Interviewer: The target is an SMI1/KNR4 family protein from Streptomycetaceae, or possibly one domain of it, and the binder is a 90-residue minibinder.

Target sequence: MRDDVRELAGLAGWVPQGAYRMPWSAALRAIGIGLPSDYREFIDVFGAGEIRGDLGILDPLPRPGGVNVADGISRMVRRTTEDIGLEFRAMREESFDLCPYQVYPEAGGLLMWAGNYNGDICFWLTEGADPDRWPVIVWHRGRFPDGWSRYDMGMVEFLLLVVAGETPELADLAFQESAAPIWVPEMFGPDQ

Starting binder sequence: EDDDDDDDDDDDEERYERVLKLQQKIYDHGFERLKEKMSKLIERNKDDEDFDEYLKEFKKLRAKADNDKDDDEVREEMKDLLREFMDLLN

Predicted complex (target, then binder):
């Protein structure tokens, strides 16, 4: 287990739920996409859920209806390509200053991995062939028209920053208060 | 200020309104997720008397959000109520 994932699980008081052996290699080859190793281990340890019940982490876990992990990865990618990506592409067409990034599947584009109930979004910037080098990009909707921040770290290290509560510009990304659990697992599967 | 006779102010205002509309759509996606989560919580806990007061308030706020476009106060009330509910699960 990666040190960053172990640290986050410890802070959350979280016991791994037995999703230890996702078929990542086969699924990623079938889709033709790479995903960061810290994200993959995060999903294996935590499963589906939300940071403090607010910041929802996209997951590829199977849904009722007979889908596999590769279908789940495609569903995650469609949150970018078919859901929110139209709006960011339109912002970029209006002005580079509104969205200075391409959107996946464009080369080096943004790929969503989380969002909260305020419409703030966490992305990877998919620069280069090694997903473990992709930085975190955050768009803070409430800071419109300039809500972009870049963090040269992996997703799980970034989440450690969020939950520590010592970085003021991240204060509104997930509910700030020790009363809310750091990790709130999904209560129902899809369609439940 | 620029003294040209073109429509610079009108073009800027139209562009600003288009861009605000784009960010509003993203806000609405987050809010739809919040409403969906509240609906799941209501269904999961409908028979548990310990949550009756929270479930009544969730249903009330969801109905206001579905029928009323006053997003600022209702959305914040929903987030606050969800946070209080999460405390109860602890």
């Amino acid at each position: 287990m990666r040190d960053d994932v172990r640290e986050l699980a410890g802070l959350a008081g979280w016991v791994p739920q037995g999703a230890y052996r996702m078929p990542w290699s086969a699924a990623l080859r079938a889709i033709g996409i790479g995903l960061p190793s810290d994200y993959r281990e995060f999903i294996d340890v935590f499963g589906a859920g939300e940071i403090r019940g607010d910041l929802g982490i996209l997951d590829p876990l199977p849904r009722p209806g007979g889908v596999n992990v590769a279908d789940g990865i495609s569903r995650m990618v469609r949150r970018t390509t078919e859901d929110i990506g139209l709006e960011f592409r339109a912002m970029r067409e209006e002005s580079f200053d509104l969205c200075p990034y391409q959107v996946y599947p464009e080369a080096g584009g943004l790929l969503m991995w989380a969002g909260n109930y305020n419409g703030d979004i966490c992305f990877w910037l998919t620069e280069g062939a090694d997903p473990d080098r992709w930085p975190v990009i955050v768009w803070h909707r409430g800071r419109f028209p300039d809500g972009w921040s870049r963090y040269d770290m992996g997703m799980v290290e970034f989440l450690l920053l969020v939950v520590a509560g010592e970085t003021p510009e991240l204060a509104d990304l997930a509910f700030q208060e020790s009363a809310a659990p750091i990790w709130v697992p999904e209560m129902f599967g899809p369609d439940q | 200020e620029d003294d040209d006779d073109d429509d610079d102010d009108d073009d800027d205002e139209e562009r600003y309104e288009r861009v605000l509309k784009l960010q509003q759509k993203i806000y609405d996606h987050g809010f739809e997720r919040l409403k969906e989560k509240m609906s799941k919580l209501i269904e999961r806990n409908k028979d548990d008397e310990d949550f009756d007061e929270y479930l009544k308030e969730f249903k009330k706020l969801r109905a206001k959000a579905d029928n009323d476009k006053d997003d600022d106060e209702v959305r914040e009330e929903m987030k606050d109520l969800l946070r209080e509910f999460m405390d109860l699960l602890n």

What does the site look like?

Designer: All structures and binding outcomes here are computed, not measured. The binder's first helix runs along a largely hydrophobic stretch of the target, including F88, M91, L98, W139 and F144, with acidic E87 and E94 alongside, and continues past Y117. The binder's third helix also meets Y117, along with the target's F175 and V184. Each round tests a substitution against the incumbent, the best design so far.

Interviewer: Is D87->E, in the binder's third helix, likely to strengthen binding?

Designer: No, it is predicted to be neutral. The aspartate only grazes the target's A179 and A180. The longer glutamate comes near the target's E177, a like charge that offers no attraction. The starting design remains the incumbent.

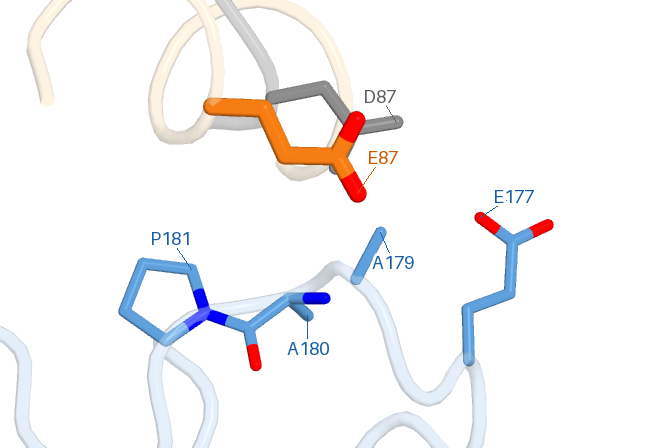
The binder's D87->E near target E177, A179, A180 and P181, with the old side chain gray, the new one orange and target residues blue. Only one of the repeated predictions is pictured each time, with dashes for its possible hydrogen bonds; the text counts only contacts that most of the models share.

Interviewer: Suppose someone swaps in Y16->L, in the first helix. Would that be an upgrade?

Designer: No, a predicted downgrade, so Y16 stays. Neither side chain touches the target steadily, yet the binder's Q23 loses its hydrogen bond to the target's R141, and the binder's R44 leaves F188. The effect may be indirect, through how the helix sits.

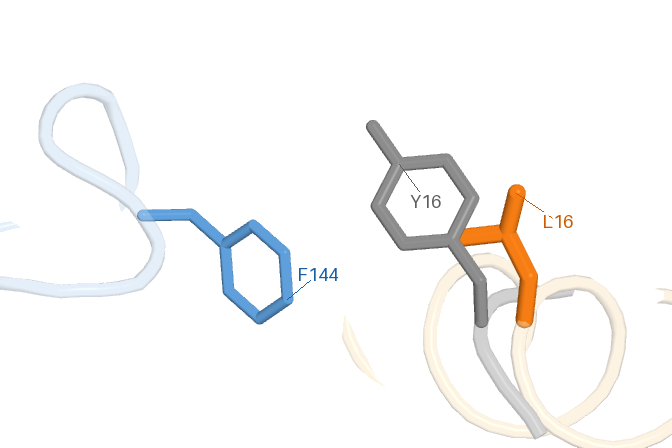
The binder's Y16->L, shown with target F144.

Interviewer: Would L34->W, further along that helix, strengthen the binder's grip?

Designer: No, the modelled grip weakens, and leucine stays. Both residues rest against the target's Y117. With tryptophan, the binder's H29 gains contact with the target's D83, but Q23 loses its bond to R141 and I26 leaves the target's G119. The bulky ring may nudge the helix out of place.

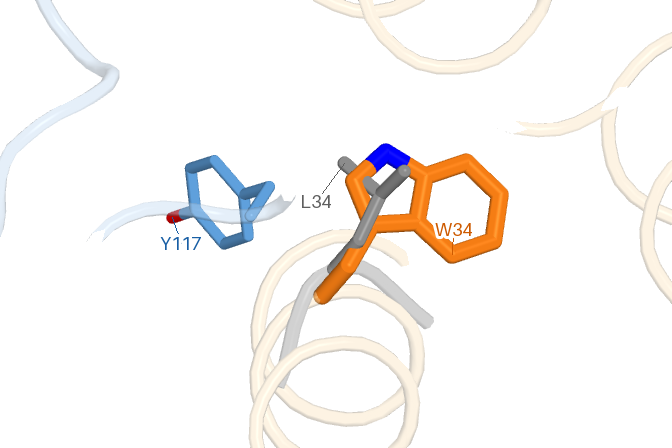
The binder's L34->W beside target Y117.

Interviewer: Should the G30->A variant, also in the first helix, bind worse than the incumbent?

Designer: No, it is predicted to bind far better, and becomes the incumbent. Glycine only skims the target's N116 and Y117, whereas alanine's methyl group settles against Y117. The binder's K37 also reaches Y117, its K40 meets Q192, and its K79 trades contact with F175 for a hydrogen bond to N118, though its R33 loses a salt bridge with E50. Alanine probably fills a small gap, and it also favors a helix more than glycine does.

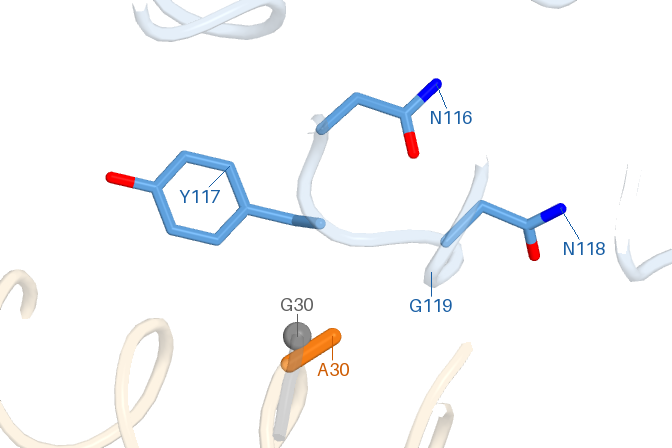
The binder's G30->A with target N116, Y117, N118 and G119.

Interviewer: Is Y27->H, one helical turn earlier, likely to strengthen binding?

Designer: No, the prediction is weaker binding, so tyrosine stays. It lies against the target's N118 and R141, while histidine keeps only R141. The shorter side chain may fill this space less well.

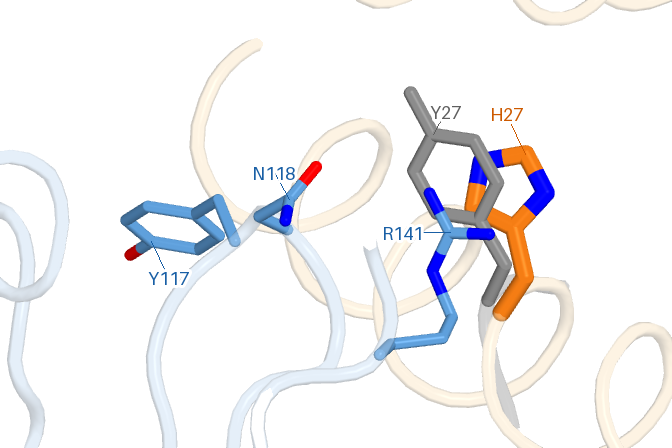
The binder's Y27->H with target Y117, N118 and R141.

Interviewer: Would swapping in K40->Y, late in the first helix, be an upgrade?

Designer: No, more of a wash in the predictions. Lysine touches the target's Q192, while tyrosine merely brushes F188 and finds no snug place for its ring. The incumbent stands.

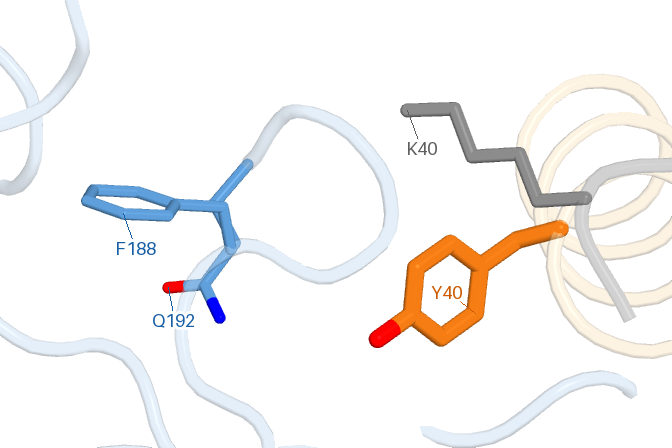
The binder's K40->Y near target F188 and Q192.

Interviewer: Would R33->H, in the same helix, tighten the grip?

Designer: No, predicted binding stays roughly where it is, and R33 is kept. Arginine hydrogen-bonds to the backbone of the target's N116 but sits near a like charge, the target's R79. Histidine instead bonds to that R79 and leans on Y117. The gains and losses may cancel.

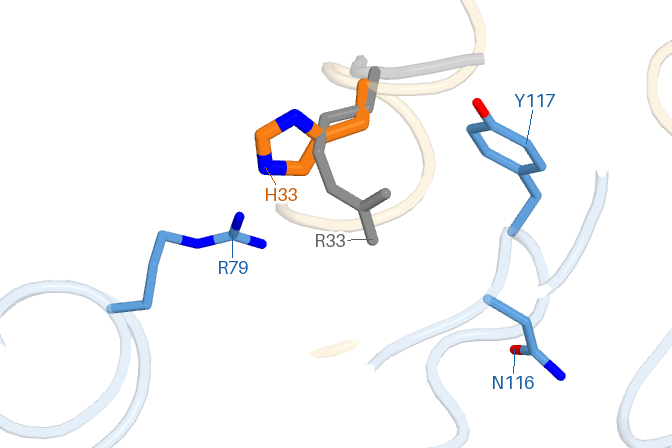
The binder's R33->H with target R79, N116 and Y117.

Interviewer: Should the L34->K variant bind worse than the incumbent?

Designer: Yes, far worse by prediction, so it is dropped. Lysine still touches the target's Y117, but the binder's K79 loses both Y117 and its bond to N118. A charge probably fits poorly where the binder's helices close around that ring. Given the tryptophan result, the position seems to need a hydrophobic side chain of moderate size.

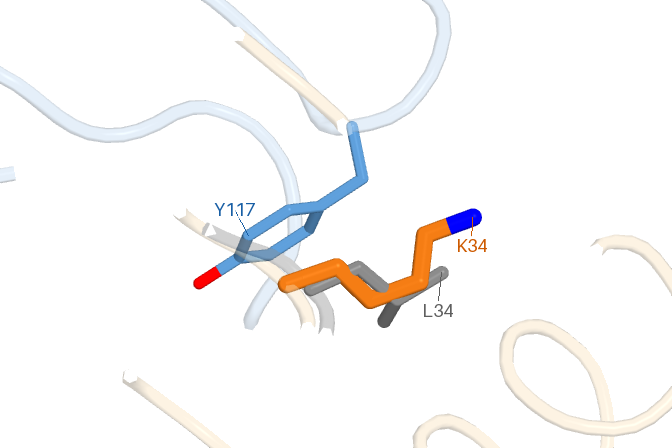
The binder's L34->K beside target Y117.

Interviewer: Is V19->W, early in the first helix, likely to strengthen binding?

Designer: No, it is computed to be neutral, and valine stays. Valine nestles among the target's E94, L98 and F144. Tryptophan gives up E94 and extends to G142 and R143. The binder's Y16 gains F144, but L20 and Q23 lose it and R15 loses its salt bridge, so the ring seems just to redistribute contact.

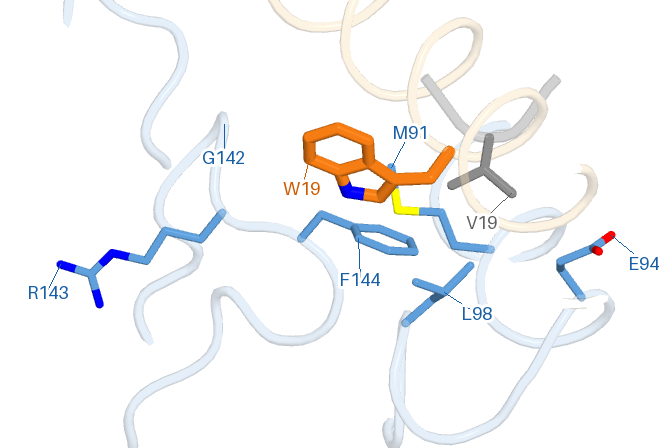
The binder's V19->W with target M91, E94, L98, G142, R143 and F144.

Interviewer: Suppose someone swaps in Y27->R. Is that an upgrade?

Designer: No, a predicted wash, leaving tyrosine in place. Like histidine, arginine keeps the target's R141 and loses N118, so that loss alone cannot explain histidine's result. Its length may compensate, but the contacts don't settle it.

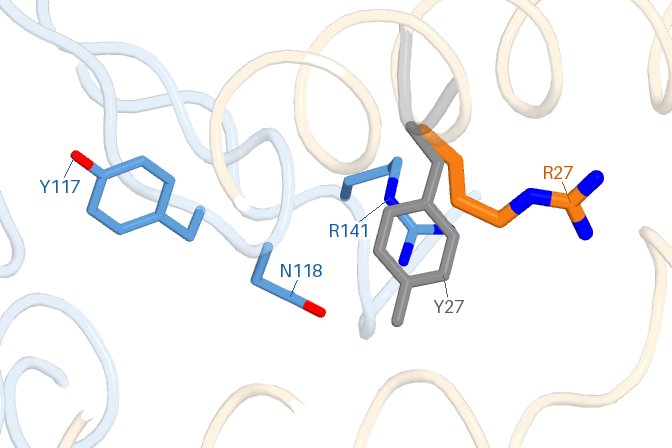
The binder's Y27->R with target Y117, N118 and R141.

Interviewer: Would R15->H, near the start of the first helix, strengthen the grip?

Designer: No, the modelled grip is about the same. The salt bridge with the target's E94 gives way to a hydrogen bond and close contact with that glutamate, apparently a fair exchange. R15 is retained.

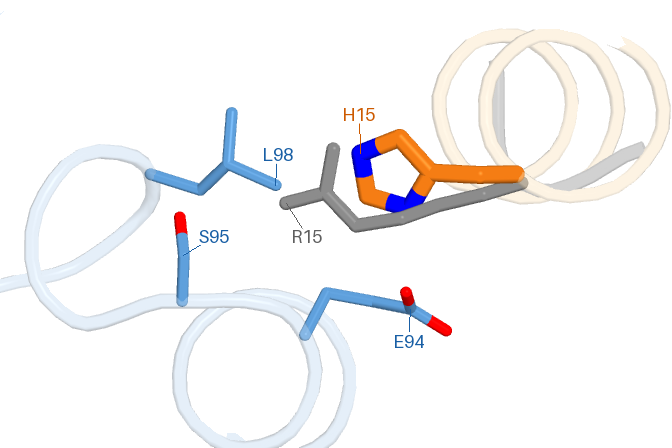
The binder's R15->H with target E94, S95 and L98.

Interviewer: Should the L22->Y variant, in the same helix, bind worse than the incumbent?

Designer: No, it is expected to bind about equally, and leucine stays. Leucine covers the target's E87, A90 and M91. Tyrosine keeps A90 and M91 and adds a hydrogen bond to E94, but losing E87, while the binder's L20 slips off F144, may offset that.

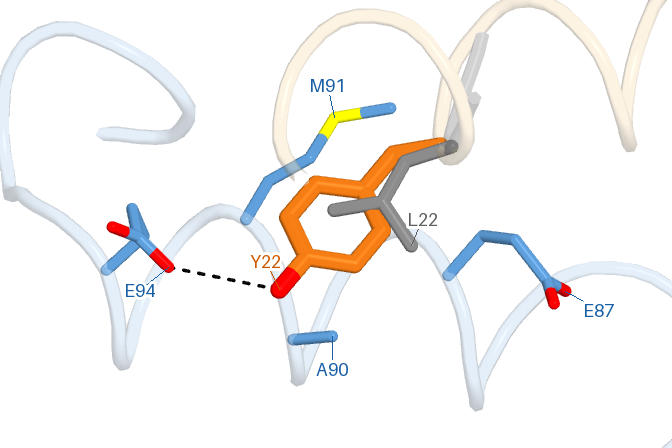
The binder's L22->Y with target E87, A90, M91 and E94.

Interviewer: Is R83->F, in the third helix, likely to strengthen binding?

Designer: No, probably neutral according to the prediction. Arginine lies along the target's F175, whereas phenylalanine contacts D54, a poor partner for a nonpolar ring. The binder's R33 regains its salt bridge with E50, but the rearrangement brings no net benefit, and R83 stays.

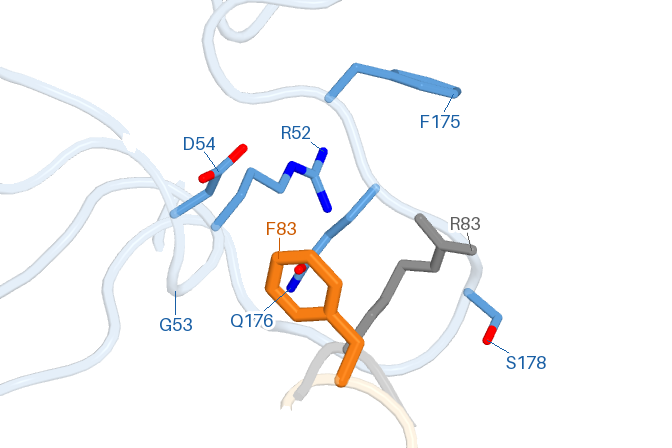
The binder's R83->F with target R52, G53, D54, F175, Q176 and S178.

Interviewer: Would swapping in K40->L be an upgrade?

Designer: No, a computed wash, so lysine remains. Like tyrosine, leucine gives up the target's Q192 and hardly reaches F188. That suggests the Q192 contact contributes little.

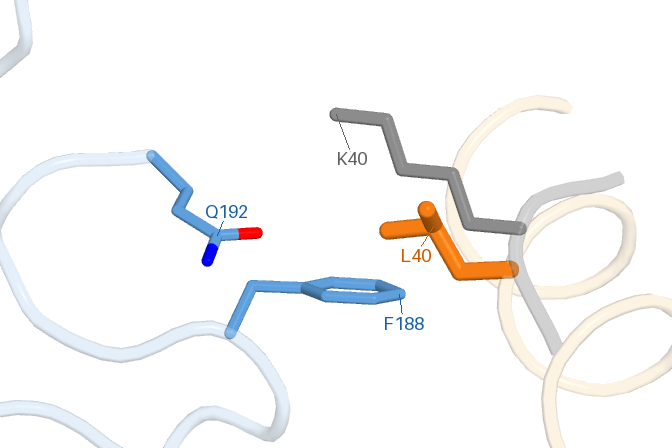
The binder's K40->L near target F188 and Q192.

Interviewer: Would R44->M, toward the end of the first helix, strengthen the grip?

Designer: No, predicted binding holds roughly level. Arginine's hydrogen bond to the backbone of the target's M187 is exchanged for methionine's hydrophobic contact with F188. Either seems to serve, and the incumbent is unchanged.

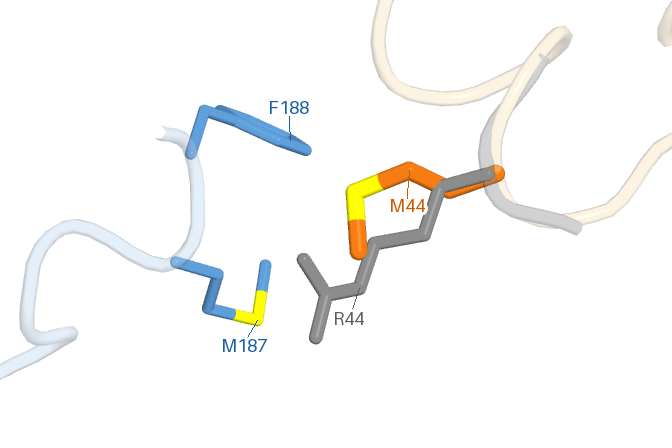
The binder's R44->M with target M187 and F188.

Interviewer: Should the K79->Y variant, in the third helix, bind worse than the incumbent?

Designer: No, it is predicted to bind better, and takes over as the incumbent with A30 retained. Lysine touches the target's Y117 and hydrogen-bonds to N118. Tyrosine fits among D54, Y117, N118 and F175, and hydrogen-bonds to D54. A ring with a polar tip seems to suit this mixed aromatic and acidic pocket, even though the binder's A30 loses contact with Y117.

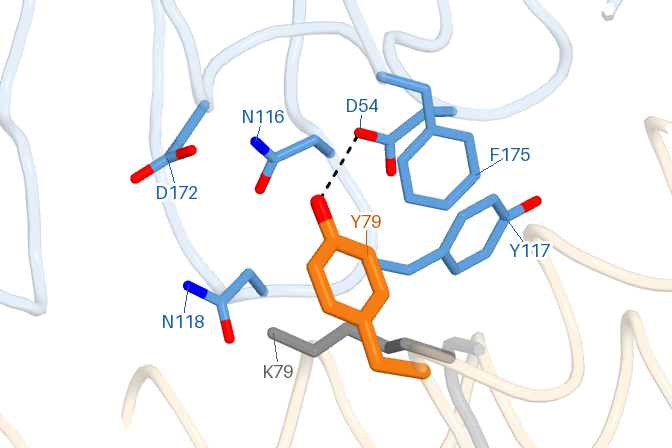
The binder's K79->Y with target D54, N116, Y117, N118, D172 and F175.

Interviewer: Is R15->K likely to strengthen binding?

Designer: No, it is modelled as neutral, and arginine stays. Lysine touches the target's E94 without forming the salt bridge. As with histidine, that bridge looks dispensable, perhaps because the binder's R18 also pairs with E94.

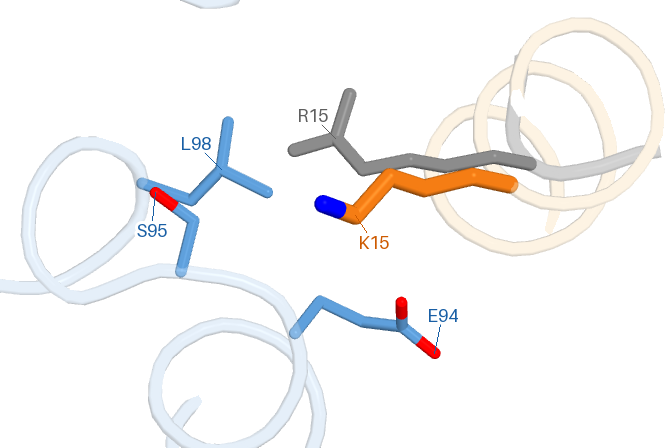
The binder's R15->K with target E94, S95 and L98.

Interviewer: Suppose someone swaps in Y79->F. Would that be an upgrade?

Designer: No, a predicted downgrade, so tyrosine is kept. Phenylalanine touches the same target residues but lacks the hydroxyl that bonds to D54. Elsewhere the binder's A30 regains Y117, among other small gains, and its M86 leaves V184. Since only the hydroxyl is removed, its hydrogen bond probably matters.

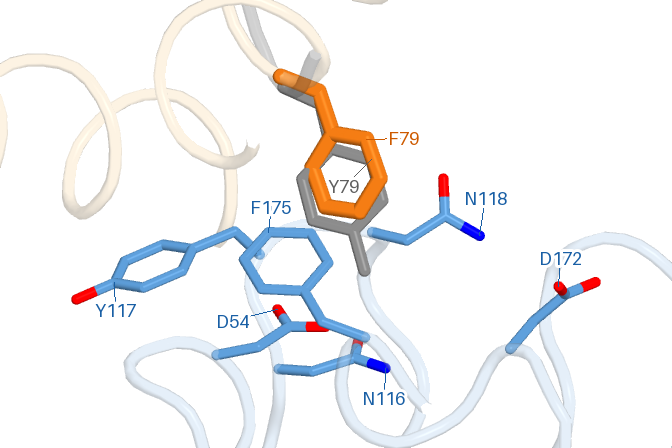
The binder's Y79->F with target D54, N116, Y117, N118, D172 and F175.

Interviewer: Which design is best overall?

Designer: The one carrying G30->A and K79->Y. It is predicted to bind far better than the start, with a confidently modelled interface.

Its sequence: EDDDDDDDDDDDEERYERVLKLQQKIYDHAFERLKEKMSKLIERNKDDEDFDEYLKEFKKLRAKADNDKDDDEVREEMYDLLREFMDLLN

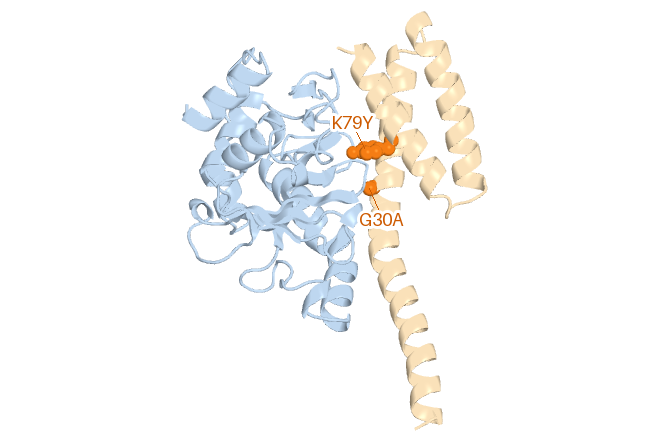
The whole final complex, with the target pale blue, the binder pale orange and the side chains that differ from the start as orange spheres.

Interviewer: So what does this target want from a binder?

Designer: The predictions favor a close fit around the target's Y117. On the binder, that means alanine over glycine at 30, leucine at 34, and tyrosine at 79, where the ring meets Y117 and F175 and the hydroxyl reaches D54.

The binder's V19, L20, L22 and I26 supply hydrophobic contact along the stretch from the target's F88 to F144, while its Q23 and Y27 engage R141 and its L82 and M86 anchor the third helix. Several of these are never varied, so their importance is inferred from contacts alone. Larger aromatics at 19 or 22 bring no predicted gain, nor do the substitutions tried at binder positions 15, 33, 40, 44, 83 and 87.

The predictions argue most strongly against lysine at 34, and also against tryptophan there, histidine at 27, phenylalanine at 79, and leucine in place of Y16, even though that tyrosine makes no steady contact with the target.